Fitting a minibinder to a DUF222 protein

How can a binder cover an exposed hydrophobic patch while accommodating the acidic and basic side chains around it? This site on a DUF222 domain-containing protein from Frankia canadensis poses that problem. All structures and binding outcomes here are computed, with none measured experimentally.

The target sequence is: MEGEGARLVALLREAIDQGLRGPGDLIAGAPGLIDIIAPHSSDQIAGADRAHSIIRASMQALDSDARTALRALYGLDRPRPKPPAPPDRQGQRKSTPRRTVLLTATQRRAAAGRVIQRSGITWQRAYETIYLTDLAAEILRRVRTGDDTTHGRPRGWMPYEPPPPPPAASFQPRAPERNRGTSTPDTGKPEA

The starting 87-residue minibinder is: HHHEEEEEEEEEEKKKEEEEAYEEFQEAARDQLRKLRRRLREAEEAAARGEGGEEAEREIERLRERIRFLIRQATEIFLRRLRRRSQ

The two are predicted to dock like this:
Amino acid sequence: MEGEGARLVALLREAIDQGLRGPGDLIAGAPGLIDIIAPHSSDQIAGADRAHSIIRASMQALDSDARTALRALYGLDRPRPKPPAPPDRQGQRKSTPRRTVLLTATQRRAAAGRVIQRSGITWQRAYETIYLTDLAAEILRRVRTGDDTTHGRPRGWMPYEPPPPPPAASFQPRAPERNRGTSTPDTGKPEA
Amino acid sequence: HHHEEEEEEEEEEKKKEEEEAYEEFQEAARDQLRKLRRRLREAEEAAARGEGGEEAEREIERLRERIRFLIRQATEIFLRRLRRRSQ
Repeated sequence: MEGEGARLVALLREAIDQGLRGPGDLIAGAPGLIDIIAPHSSDQIAGADRAHSIIRASMQALDSDARTALRALYGLDRPRPKPPAPPDRQGQRKSTPRRTVLLTATQRRAAAGRVIQRSGITWQRAYETIYLTDLAAEILRRVRTGDDTTHGRPRGWMPYEPPPPPPAASFQPRAPERNRGTSTPDTGKPEA
Repeated sequence: HHHEEEEEEEEEEKKKEEEEAYEEFQEAARDQLRKLRRRLREAEEAAARGEGGEEAEREIERLRERIRFLIRQATEIFLRRLRRRSQ
């Protein structure tokens, strides 16, 4: 387990040049990621797809600076976000090839550095390893636990929100939760 | 004659650059640890207020694991540097 983290960070760094816009980039730039992230896949394409999905989900779990910087670093930020699909083009399939322009690694490091108000050189020399370590920790947590969620968004948030809760004093959950008029776990926090 | 001095100067400059990069890495690690610990405190306070329930507890666990992993990674990099210097 100890060397696995360093190896994963090294492979994530190796993937920077090619980017991670999709599983194809992963295969071309750092196929060793598949061995760590999706080790039981019998098919390289399926393994790359799973590994790429896990990497993207792991980025979503990071703090916003790290997420934004790492998305820029790997070409995921999509500088031209698609507006909501206009309803007048239903059934239009985007069969255009992956036309995402991949800036150079130097440009992407500069963009990542700007997120934290540092130069691309300072990013590369110092912050890149730290943020890759954060990403690697979350990746390994997901691999180890089998957590396959995309952070609890089963298809985006539903517009249906539960009705406002009744007054908390009359609310009785079925299972014992920690939200009784606020479930206050009074574990010995050193607040006082 | 004189080319030996140029080789020594190049090697010494590379060594200084590596030391500067490592110092910047340590500063970045301290900065990130400080940020993660702040977020951990905020998540713990939200959990104490009963906000988020299981999601808050998962966030606390994730932050603790990230902090532990970052410290381990920084330690591993330090040990690797020592090994290179001693052969």

Two binder helices face the target around its Ile130. Each variant is made from, and compared with, the best design so far.

What would you anticipate for binding from E20F with E65S? Essentially no predicted change, so neither is kept. Binder Glu20, on the first helix, and Glu65, on the second, give up salt bridges to target Arg125 and Arg144. These pairs seem dispensable, perhaps because water competes for them.

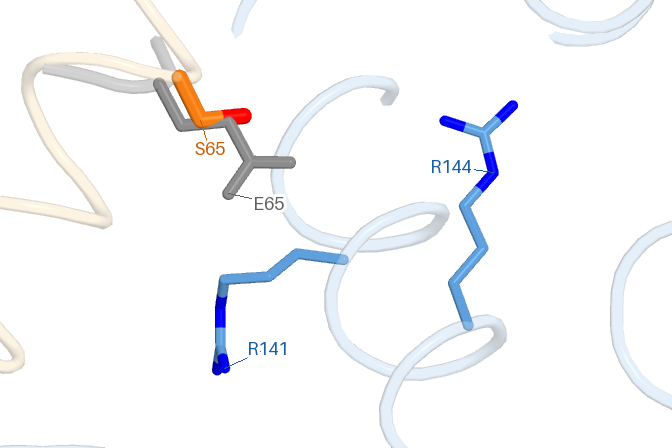
E65S near target Arg141 and Arg144, with the old side chain gray, the new one orange and target residues blue. Only one of the repeated predictions is pictured each time, with dashes for its possible hydrogen bonds; only those that persist from model to model count as bonds in the text.

Would E5D with L70M mature the predicted affinity? Yes, and both are kept. Binder position 5 makes no lasting contact either way. On the second helix, Met70 retains leucine's packing against target Ile130 and Thr133 and adds Asp134 as the pose shifts. Flexible methionine may fit this surface better.

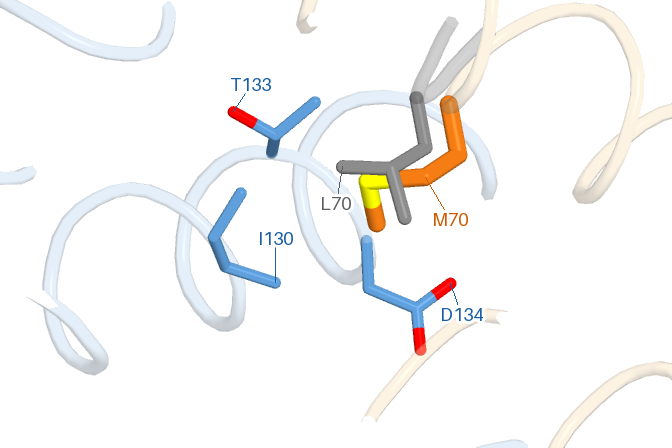
L70M beside target Ile130, Thr133 and Asp134.

Would A21D with E61D compromise the modelled hold? Yes, so both are dropped. Binder Asp21 forms a salt bridge with target Arg125, which alanine only grazed, while position 61 stays unengaged. However, the pose shifts and binder Phe69 leaves target Leu140, a loss that may outweigh the new charge pair.

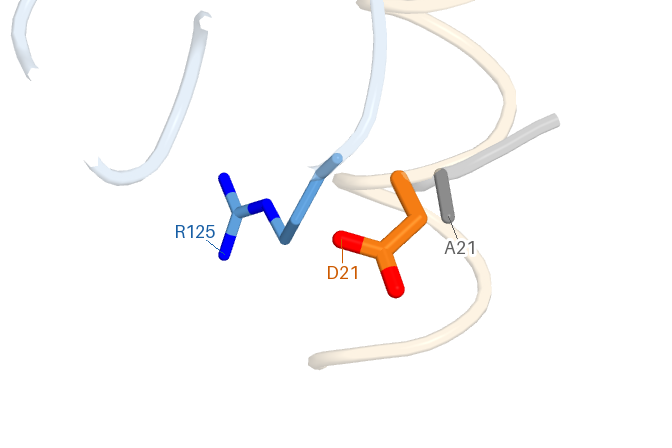
A21D beside target Arg125.

Would E24Y with E76Y strengthen the computed grip? No, it weakens greatly, and neither is kept. Binder Glu24 had paired with target Arg125, while Glu76 brushed target Glu2. The variant cannot be placed reliably, so crowding by the tyrosine rings is only a guess.

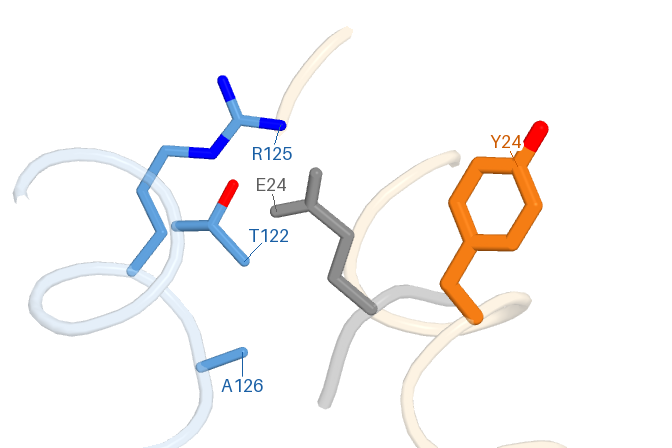
E24Y laid onto the earlier pose, near target Thr122, Arg125 and Ala126.

What should A28Q with K35H do to binding? A steep decline is predicted, with no dependable pose, and both are discarded. Binder Ala28 had nestled against target Ala126, Tyr127 and Ile130, where glutamine may not fit. Histidine, shorter and mostly neutral, probably cannot reproduce binder Lys35's salt bridges to target Asp63 and Asp65.

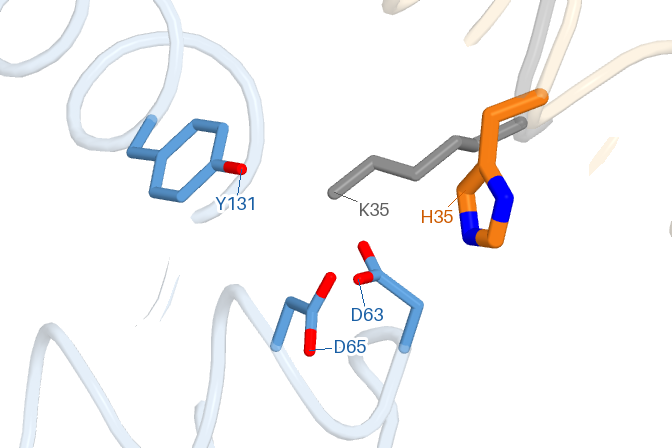
K35H laid onto the earlier pose, near target Asp63, Asp65 and Tyr131.

Would E20Q with R66E count as affinity maturation? No, predicted affinity erodes sharply, the pose becomes uncertain, and neither stays. Binder Glu20 only skimmed the target, but Arg66 paired with target Asp134 and hydrogen-bonded to the backbone of target Ala61. Reversing that charge plausibly turns attraction into repulsion.

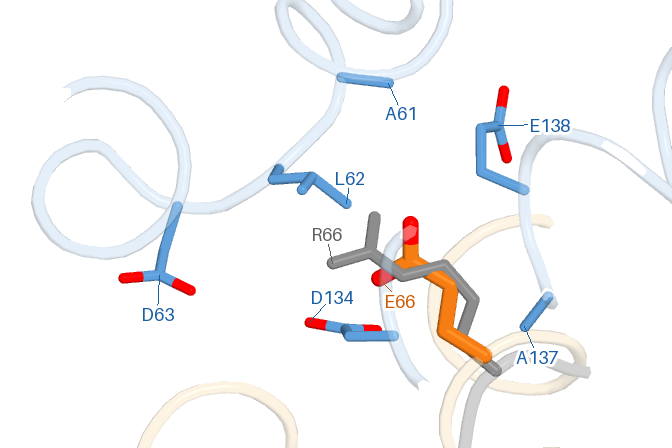
R66E laid onto the earlier pose, near target Ala61, Leu62, Asp134 and Glu138.

Are E55P and E59M likely to compromise the hold? Yes, severely in the prediction, and both are rejected. Binder Glu55 merely grazed target Pro154, and Glu59 had no lasting partner, so contacts explain little. No trustworthy pose emerges, possibly because proline distorts the second helix.

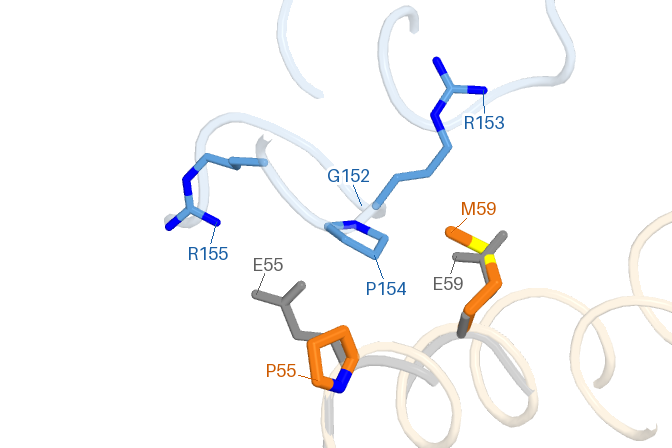
E55P and E59M laid onto the earlier pose, near target Arg153 and Pro154.

Would A21D with E24N strengthen the modelled grip? Yes, and both carry forward. Binder Asn24 trades glutamate's salt bridge with target Arg125 for packing against target Thr122. In the shifted pose, binder Asp21 and Glu17 pair with that arginine instead. Since A21D also appeared in a losing variant, its value seems to depend on the accompanying substitution.

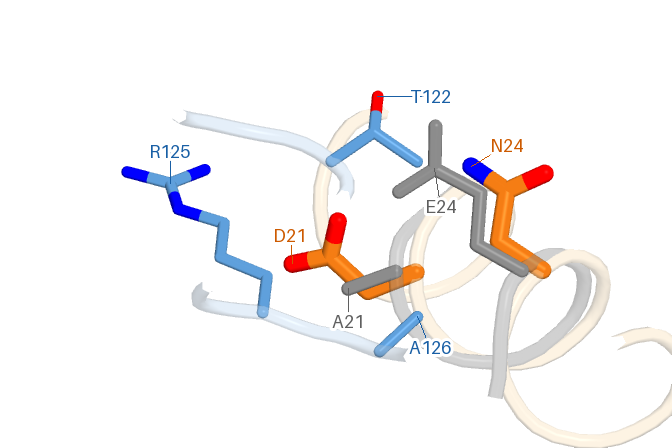
E24N and A21D near target Thr122, Arg125 and Ala126, with the old binder laid onto the new pose.

What outcome would you expect from R62S with E65T? An improvement in predicted binding, so both are kept. Binder Arg62 had sat close to the similarly charged target Arg141. Serine presumably relieves that repulsion, and it hydrogen-bonds to target Glu138. Binder Thr65 forfeits the salt bridge to target Arg144 but rests against target Arg141.

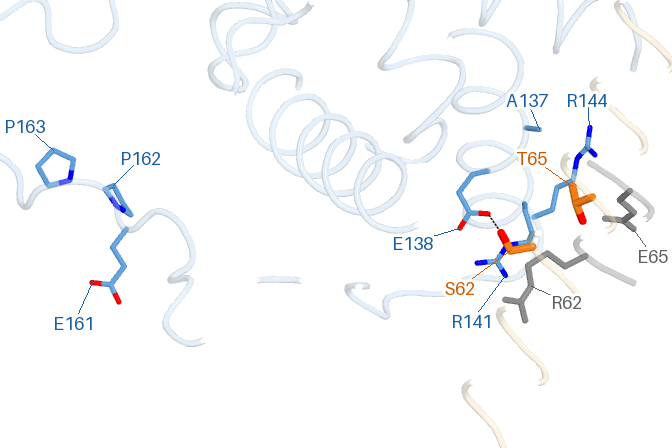
R62S and E65T near target Glu138, Arg141 and Arg144.

Would Q73T with E76K mature the computed affinity? Yes, and both are retained. On the binder's second helix, Thr73 only grazes target Thr129 and Thr133, whereas glutamine packed against the latter. Binder Lys76 brushes target Ala6 instead of Glu2. These faint contacts do not explain the gain.

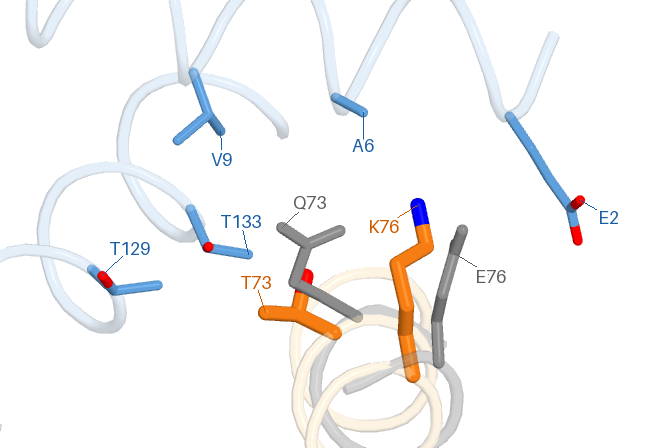
Q73T and E76K near target Glu2, Ala6, Thr129 and Thr133.

Would F25L compromise the hold? Unlikely; it is predicted to tighten, and leucine stays. Binder Phe25 lay against target Ile130, while Leu25 engages target Ala126 as well. This lone substitution suggests that a smaller, branched hydrophobe fits the patch better than a flat ring.

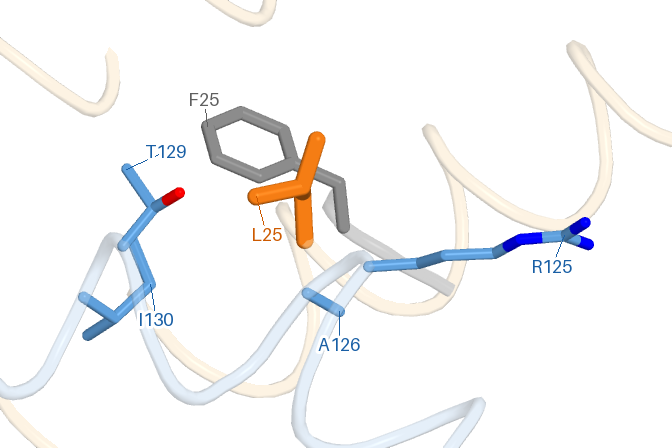
F25L beside target Ala126, Thr129 and Ile130.

Would K35P with E59G strengthen the predicted grip? No, it weakens drastically, leaving no credible pose, and both are dropped. Binder Lys35 had paired with target Asp63 and Asp65, while Glu59 skimmed target Arg153. Besides removing those charges, proline and glycine may destabilize their helices.

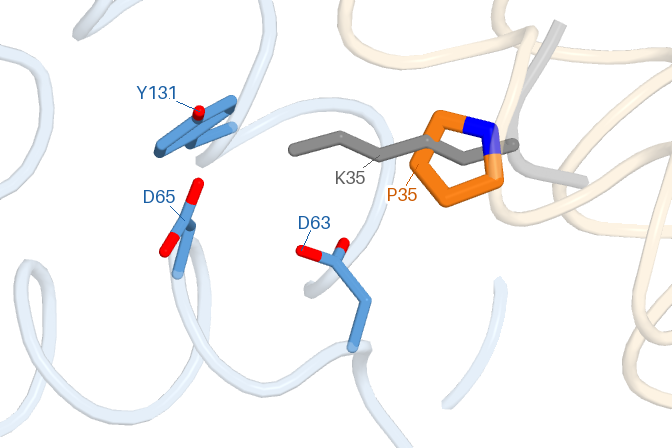
K35P laid onto the earlier pose, near target Asp63, Asp65 and Tyr131.

How would you expect binding to respond to E17R with E61D? The prediction hardly moves, so neither is adopted. Binder Arg17 presses its positive charge near target Arg125, which glutamate only brushed, while binder Asp61 adds a salt bridge to target Arg141. The effects may cancel, or each may be small.

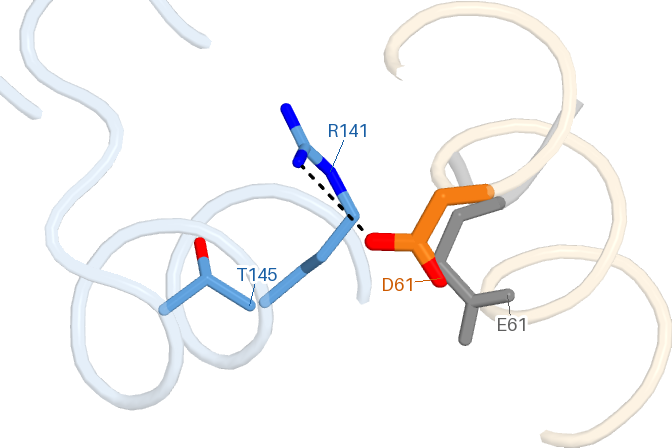
E61D near target Arg141 and Thr145.

Would E17R with E44Q be affinity-maturing? No, predicted affinity stays flat, and neither is kept. Binder position 17 loses its faint contact with target Arg125, and position 44 engages nothing before or after, so the interface is scarcely altered.

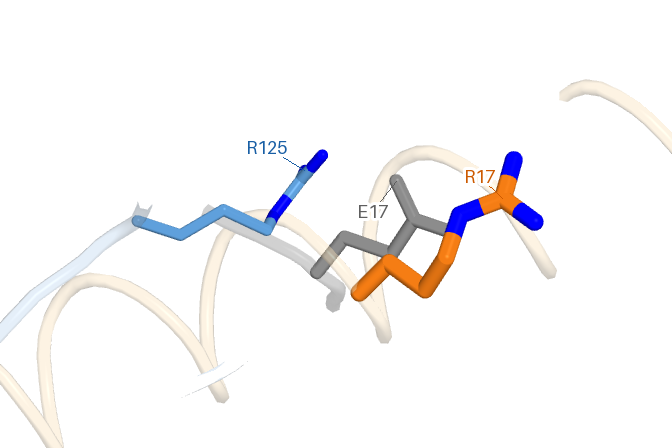
E17R near target Arg125.

Would A28G with Q32L loosen the modelled hold? Yes, and both are discarded. Binder Gly28 hardly reaches target Tyr127 and Ile130, where alanine's methyl group packed. Binder Leu32 still meets target Ile130 but cannot make glutamine's hydrogen bonds to target Asp63 and Asp134. Binder Lys35 also loses its bridge to Asp63. Either substitution could be responsible.

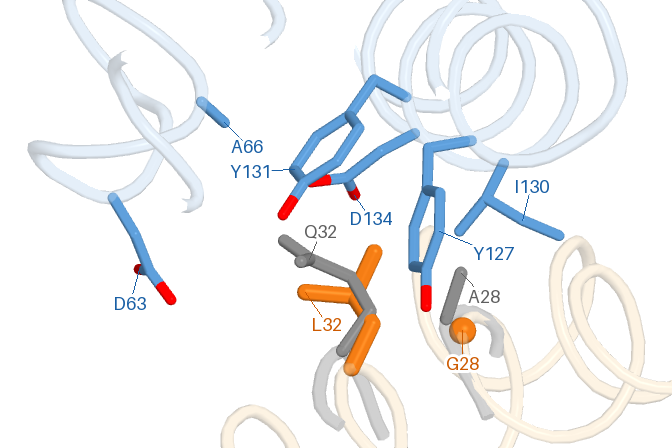
Q32L and A28G near target Asp63, Tyr127, Ile130 and Asp134.

Would A28P with E51R firm up the computed grip? No, it weakens greatly, and neither stays. Binder position 51 lies in a loop without lasting target contact. Binder Pro28 meets target Ala126 and Tyr127, but both it and Leu25 lose target Ile130, and binder Gln32 loses its hydrogen bond to target Asp63. Proline probably distorts the first helix.

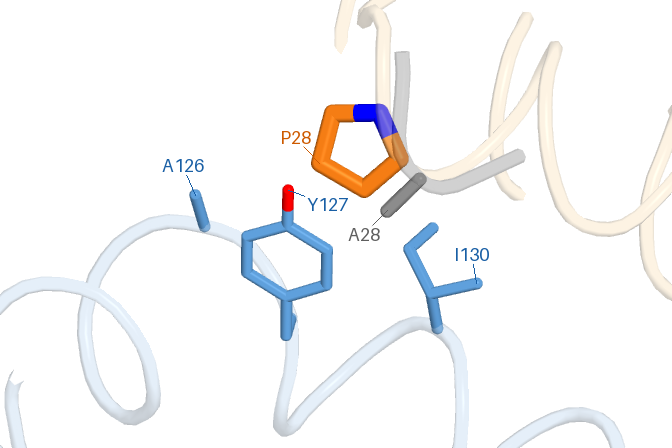
A28P beside target Ala126, Tyr127 and Ile130.

What would you anticipate from E17R alone? Essentially unchanged predicted binding, so it is not adopted. Binder Glu17 only grazed target Arg125, and arginine finds no lasting partner, suggesting that this position contributes little here.

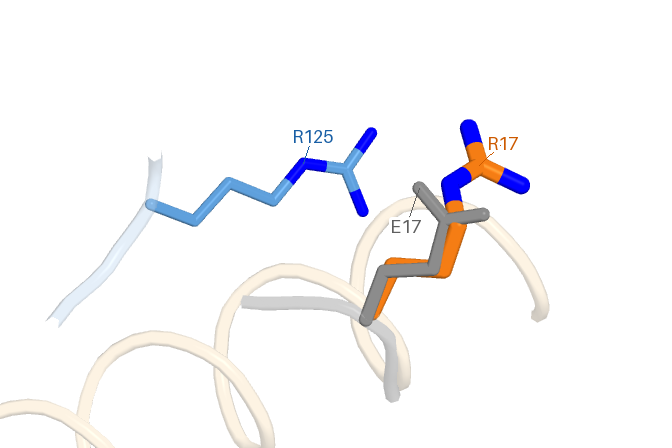
E17R beside target Arg125.

Would A29E mature the predicted affinity? No, it erodes it, and alanine stays. Binder Glu29 still packs against target Ile130, but the pose shifts and binder Thr65 leaves target Ala137. A charge beside a hydrophobe is probably costly, despite the salt bridges that binder Glu17 and Asp21 gain with target Arg125.

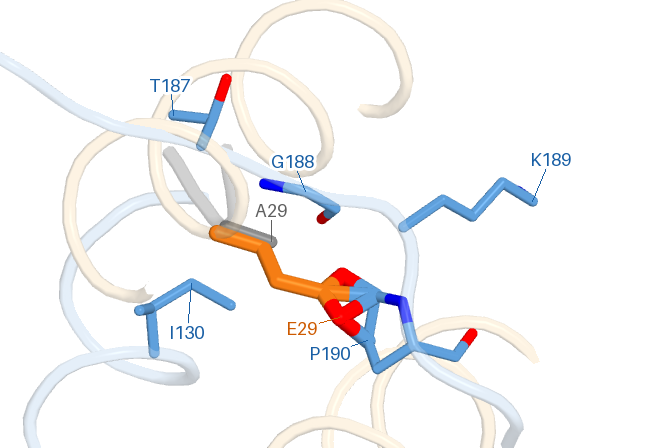
A29E near target Ile130 and Lys189.

The best design overall carries E5D, A21D, E24N, F25L, R62S, E65T, L70M, Q73T and E76K. It has a confidently modelled interface and is predicted to bind far better than the start.

Its sequence is: HHHEDEEEEEEEEKKKEEEEDYENLQEAARDQLRKLRRRLREAEEAAARGEGGEEAEREIESLRTRIRFMIRTATKIFLRRLRRRSQ

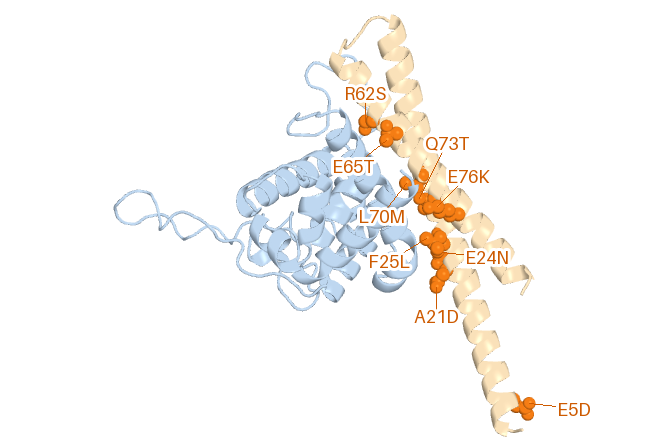
The final complex, with the target pale blue, the binder pale orange and side chains that differ from the start as orange spheres.

The predictions favor a binder that surrounds target Ile130 with well-sized nonpolar side chains: leucine at 25, alanine at 28 and 29, and methionine at 70. Binder Phe69, never varied, extends this packing to target Ala137 and Leu140. Around that core, they favor binder Lys35 facing target Asp63 and Asp65, binder Arg66 facing target Asp134, and binder Gln32 hydrogen-bonding between these acidic spots. Near target Arg141, small polar residues suit binder positions 62 and 65. Most of these preferences are inferred from paired substitutions.

The predictions disfavor proline within the helices, a buried acid at binder position 29, and like charges facing each other in the heart of the site. An added salt bridge at the rim is no assurance of improvement, especially when packing is lost elsewhere.